# Fitting a helical minibinder to an antibiotic biosynthesis monooxygenase

The target is an antibiotic biosynthesis monooxygenase from Paracoccaceae, or possibly one domain of it. The site combines a largely hydrophobic stretch of helices and loops with a strand whose backbone is open to hydrogen bonding.

Target sequence: MSTQPATITAEGAGPVLEIVTFRLLDGTDEAAFLTAAAGTEALLRERGSLVRRALVRDADGLWTDVVEWTSIEAAMAAAEAVMSHPDFAPFGAMIDPGTVTMRHAPIRWRMD

Starting 82-residue binder: SIKELFELLKKAGDNFYKVPDIVWEKAFKVYLAARARGGEGYEAIVKKQAAKMRKELSKYFSEEELDEIEEAFYEFMEELRQ

Co-folded model of the target and the binder:
Amino acid sequence: MSTQPATITAEGAGPVLEIVTFRLLDGTDEAAFLTAAAGTEALLRERGSLVRRALVRDADGLWTDVVEWTSIEAAMAAAEAVMSHPDFAPFGAMIDPGTVTMRHAPIRWRMD
Amino acid sequence: SIKELFELLKKAGDNFYKVPDIVWEKAFKVYLAARARGGEGYEAIVKKQAAKMRKELSKYFSEEELDEIEEAFYEFMEELRQ
Repeated sequence: MSTQPATITAEGAGPVLEIVTFRLLDGTDEAAFLTAAAGTEALLRERGSLVRRALVRDADGLWTDVVEWTSIEAAMAAAEAVMSHPDFAPFGAMIDPGTVTMRHAPIRWRMD
Repeated sequence: SIKELFELLKKAGDNFYKVPDIVWEKAFKVYLAARARGGEGYEAIVKKQAAKMRKELSKYFSEEELDEIEEAFYEFMEELRQ
């Protein structure tokens, strides 16, 4: 087998980084949010295209959910699945919709 | 379906990654807003986000293409409503 993660930039064939930033609804308990986030793990892993994920928060309360997917198609399929799956609802319910930004970018280089 | 929407968005060429970001952000905002309201006002939320999506995509697509994308977005969001 000769398939290696490639630095493919033109047609979305290679791995992508999904970067979502948001704030939580006022008064949201962080421990409850992290519990809800943990509750999404099985759902996100189910398709076998999740490479890694980190959920971070800065000092000002801006959260960033960073997920590496094997392809843009995989990211889009996962997005559809989460929006129709009840295990995502507790996590999504704590997010302030008006604060969400989302970006996907092909990975051009990475170090492990 | 999400696949139909994806195929329409590929017409953006070199801007392909930016275009999915616009579309998915709007879909996700509909999802979050609808859940915050217990599903109340879903159609109005979809219409608001579709209008924002169309405006942001207008520099990448013709009016005819935007009509197709918007219709596909409404179909996708209705499929998710279930």

All structures and binding changes here are computed predictions, not experimental observations. The binder uses mainly its second helix, supported by helices 1 and 4. Each design mutates the incumbent, meaning the best design so far. Residues belong to the binder unless identified as the target's.

## Helix 2 along the target's loops and strand

A36->I enlarges a helix 2 alanine that has no steady target contact. Relative to the starting design, it strengthens the predicted association. The isoleucine reaches target loop residue L25 and nearby P97, probably covering nonpolar surface that a methyl group cannot. This becomes the incumbent.

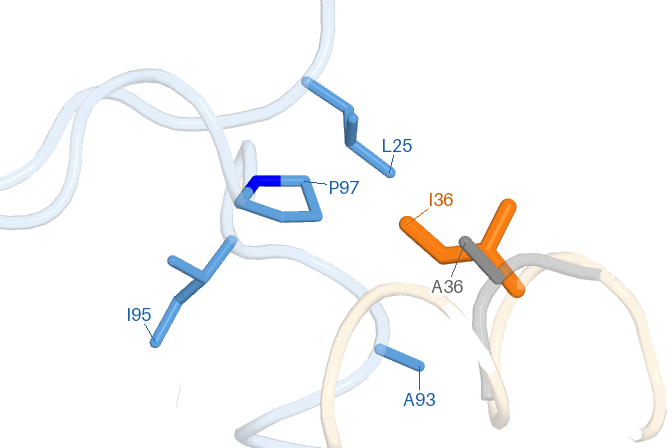
A36->I beside target L25, A93, I95 and P97, with the old side chain gray, the new one orange and target residues blue. In every panel, a dashed line is a polar contact in that particular model; the discussion ignores those that don't recur across predictions.

The next design combines K3->L, E25->D, Y31->L and F76->L. K3 has no steady partner, Y31 touches target M83 and F88, and F76 touches target E80 and M83. E25 lies against target T101 and M102, hydrogen bonding to the latter's backbone. Together, the mutations are a large setback for predicted binding. D25 loses the hydrogen bond, L31 loses target F88, L76 loses target M83, and L3 only grazes target E73. Shortening interface side chains plausibly hurts, but no single mutation can be blamed.

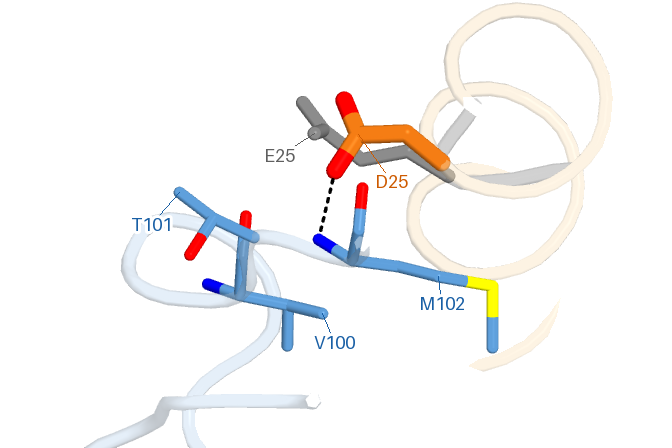
E25->D beside target V100, T101 and M102.

V19->P replaces a helix 2 valine with no lasting target contact. The variant is predicted to associate about as readily as the incumbent, which stays. Proline also makes no contact, and any backbone strain seems tolerable this early in the helix.

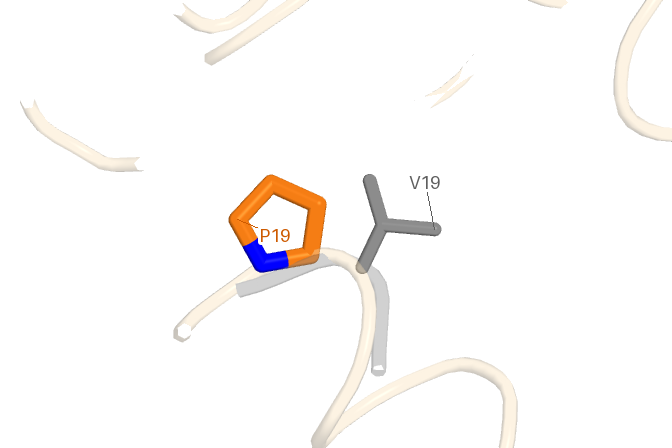
V19->P, with no target residue near enough to draw.

E25->S changes only the glutamate that meets target T101 and the M102 backbone. The computed verdict is a large impairment. Serine merely brushes target M102 and makes no hydrogen bond, probably because it is too short to reach the strand.

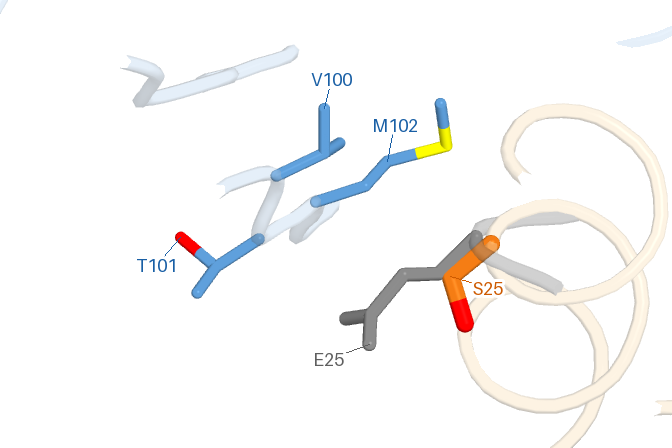
E25->S beside target V100, T101 and M102.

E25->F puts an aromatic ring in that same strand-facing position. Relative to the incumbent, it greatly weakens the predicted association. The complex cannot be modelled reliably, so its contacts are unknown. Phenylalanine cannot supply the hydrogen bond, however, which suggests that bulk is no substitute for a polar group at the proper distance.

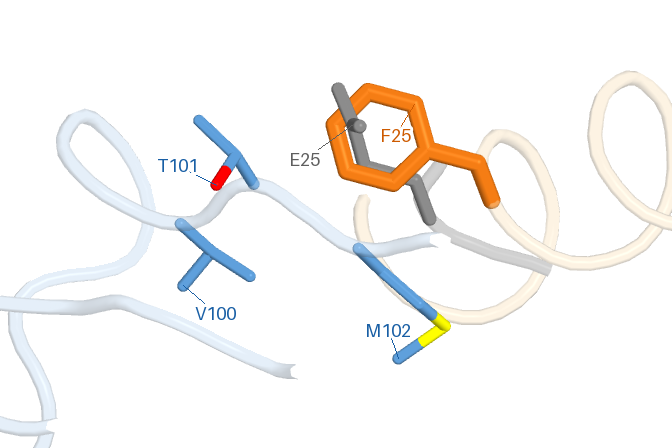
E25->F with target V100, T101 and M102.

K29->A trims a helix 2 lysine resting on target V100. In this binder, it is a setback for predicted binding. Alanine only skims target P97, and E25 loses its packing against target M102. The lysine's long hydrocarbon stem probably provides useful nonpolar contact.

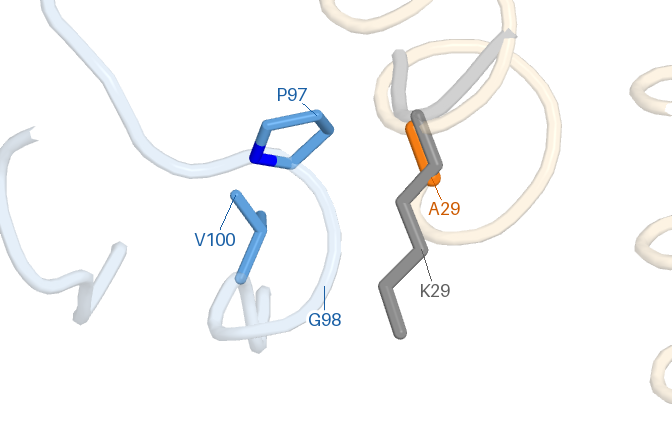
K29->A near target P97, G98 and V100.

F16->A removes a ring early in helix 2 that touches target E11 and I72. This variant is expected to bind about as readily as the incumbent and is not kept. Alanine holds neither contact, so the ring appears dispensable.

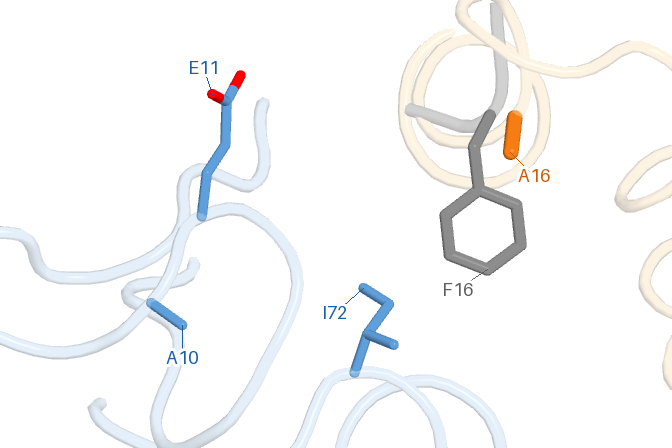
F16->A near target A10, E11 and I72.

K29->S swaps the lysine on target V100 for a small polar residue. The predicted verdict is impairment. Serine hydrogen bonds to the backbone of target P97, but it gives up V100 and loosens the packing of binder E25, as alanine does. The new bond apparently cannot repay the lost reach.

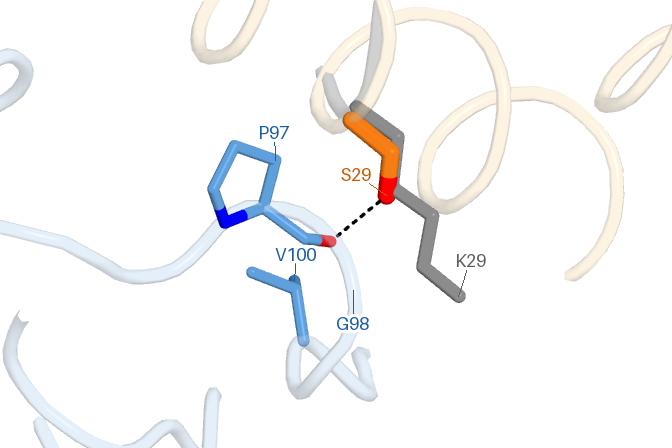
K29->S near target P97, G98 and V100.

## The hydrophobic face of helix 2

P20->L replaces a proline in only faint contact with target M102 and H104. Relative to the incumbent, it strengthens the modelled association. Leucine settles against target helix residues I72 and M76, while W24 gains target M102. E25 loses some packing but keeps its hydrogen bond. Covering the hydrophobic patch is the likely benefit, and removing a proline may also steady the helix. The incumbent now carries I36 and L20.

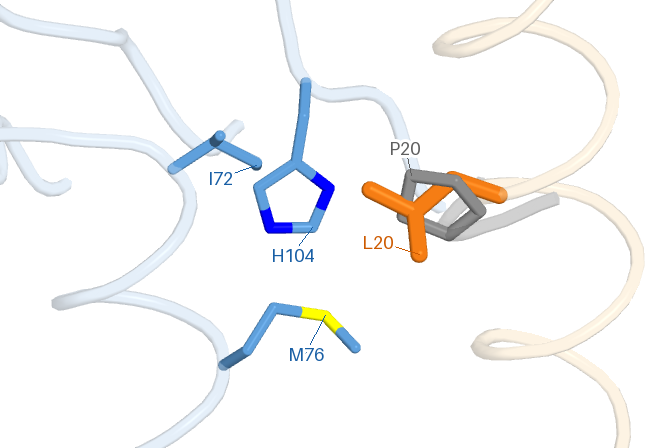
P20->L beside target I72, M76 and H104.

Y17->L, W24->M, L32->F and I36->L come together. Y17 spans target V16, I72 and H104 through P106, and W24 meets target A75, M76, A79, M102 and H104. L32 covers target G92, I95 and P97, and I36 covers target L25 and P97. The set is neutral for predicted binding and is not adopted. L17 retains target I72 and P106, M24 retains target M76, F32 adds target V100, and L36 keeps isoleucine's partners. Gains and losses may cancel, or each may be small.

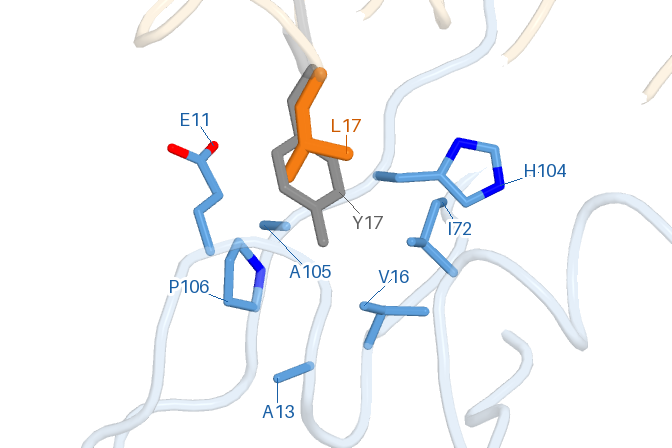
Y17->L among target E11, A13, V16, I72, H104, A105 and P106.

Another design combines Y31->F, L32->F, R35->Q and E79->T. Y31 contacts target M83 and F88, L32 has the partners just described, R35 touches target A89 and A93, and E79 sits near the like-charged target E80. The variant is predicted to associate about as readily as the incumbent, which stays. F31 meets target V82 and M83, F32 adds target V100, and Q35 adds target G92. T79 removes the charge pairing, yet any relief from repulsion brings no net gain in this combination.

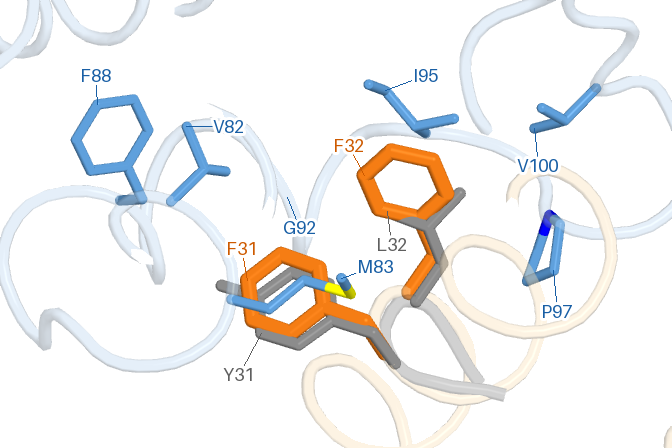
L32->F and Y31->F among target V82, M83, F88, G92, I95, P97 and V100.

## The supporting helices and the middle of the interface

I2->M alters a helix 1 residue lying against target M76 and E80. The computed verdict is essentially no change, so I2 stays. Methionine also reaches target A79, but that contact seems to add little.

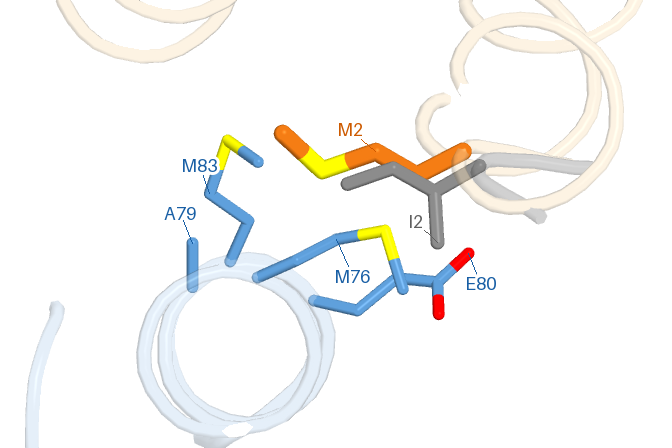
I2->M beside target M76, A79, E80 and M83.

L32->F alone enlarges the leucine over target G92, I95 and P97. Relative to the incumbent, it weakens the predicted association. The ring again adds target V100, while neighbouring F28 shifts from target F88 and V100 to A79 and M83. The two binder rings may compete for space, a cost that accompanying mutations could have masked in the earlier combinations.

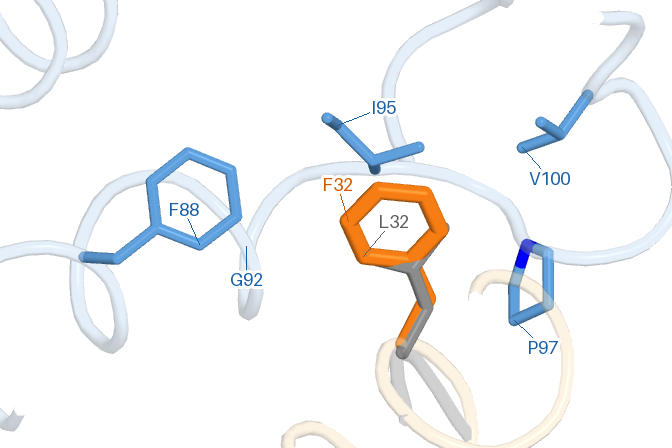
L32->F among target F88, G92, I95, P97 and V100.

Q49->L changes a helix 3 glutamine with no steady target partner. Introduced here, it is neutral for predicted binding and is not retained. Leucine finds no partner either, presumably because the position lies outside the interface.

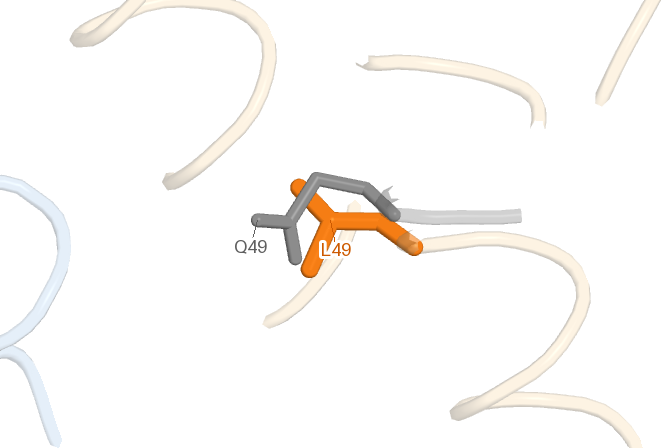
Q49->L, with no target residue close enough to show.

E4->R and L9->A, at helix 1 positions without steady target contacts, come with W24->M and R35->V. W24 spans the target's M76 helix and M102 strand, and R35 lies on target A89 and A93. This variant is predicted to associate more readily than the incumbent and replaces it. R4 and A9 make no contact, M24 keeps only target M76, and V35 keeps both target alanines. E25 regains packing with target T101 and M102, and A27 meets target M83. A slimmer residue 24 may let the helix seat better, and valine suits a small nonpolar patch. Still, W24->M also appears in a neutral design, and none of these mutations is tested alone.

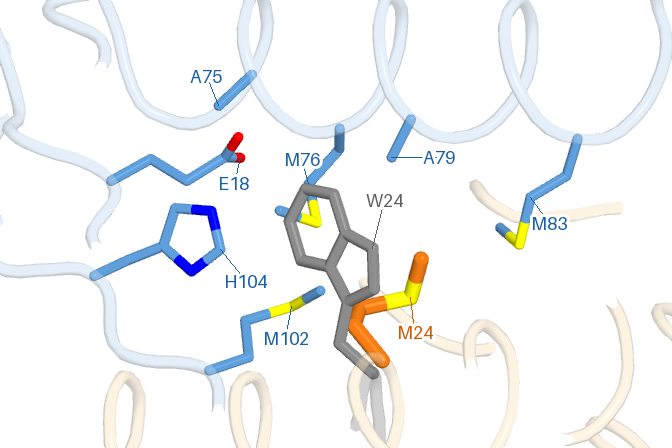
W24->M among target E18, A75, M76, A79, M83, M102 and H104.

F28->L shrinks the helix 2 residue touching target M83, V100 and M102. The predicted verdict is no real change, and F28 stays. Leucine loses target M102 but holds M83 and V100, suggesting that hydrophobic contact matters more here than aromaticity.

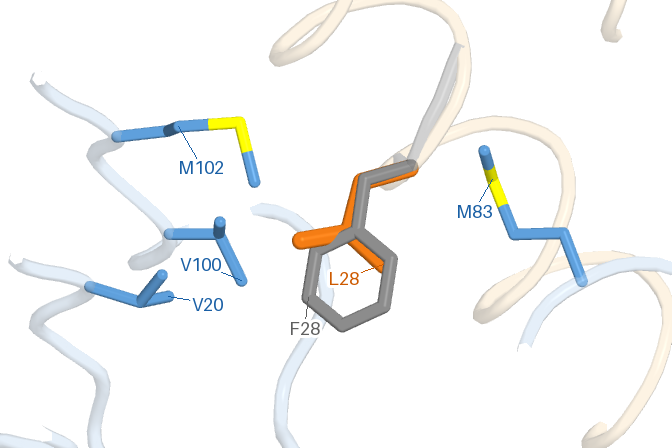
F28->L beside target V20, M83, V100 and M102.

F16->T, M24->D, V35->W and F76->N are made together. F16 touches target I72, M24 target M76, V35 target A89 and A93, and F76 target E80 and M83. Relative to the incumbent, the set weakens the predicted association. Every new side chain makes only glancing contact, with W35 now near target M83. Polar groups probably suit these largely greasy surfaces poorly, and tryptophan may be too bulky, but the effects cannot be separated.

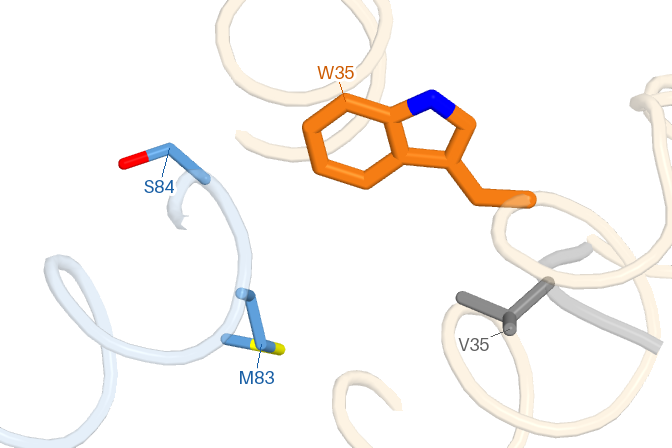
V35->W near target M83 and S84, with the old binder laid onto the new pose.

## The whole interface

The best design carries E4->R, L9->A, P20->L, W24->M, R35->V and A36->I. Its predicted binding is far better than the starting design's, and its interface is modelled with confidence.

Final sequence: SIKRLFELAKKAGDNFYKVLDIVMEKAFKVYLAAVIRGGEGYEAIVKKQAAKMRKELSKYFSEEELDEIEEAFYEFMEELRQ

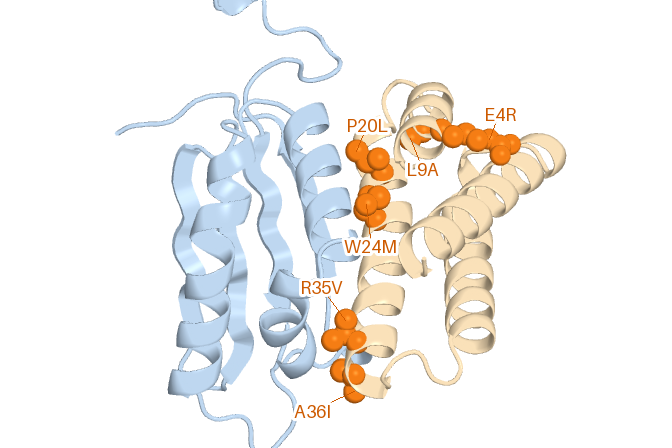
The final complex, with the target pale blue, the binder pale orange and side chains that differ from the start as orange spheres.

The predictions favor a hydrophobic helix face with polar anchors on the target's strand. Glutamate at binder position 25 reaches the backbone of target M102, and every design replacing it fares much worse. D21 hydrogen bonds to target H104, although its importance is untested.

Around these anchors, they favor leucine at 20 for target I72 and M76, a branched aliphatic residue at 36 for target L25 and P97, and a long side chain at 29 for target V100. Leucine is preferred at 32, and M24 and V35 work as part of a group. F28, Y31 and F76 cover target M83, with leucine also acceptable at 28, while positions 2, 16, 19 and 49 tolerate the single substitutions tried. The changes to avoid are shortening 25 or 29, putting phenylalanine at 25 or by itself at 32, and making several packing residues smaller or more polar at once at the expense of the target M76 and M83 contacts.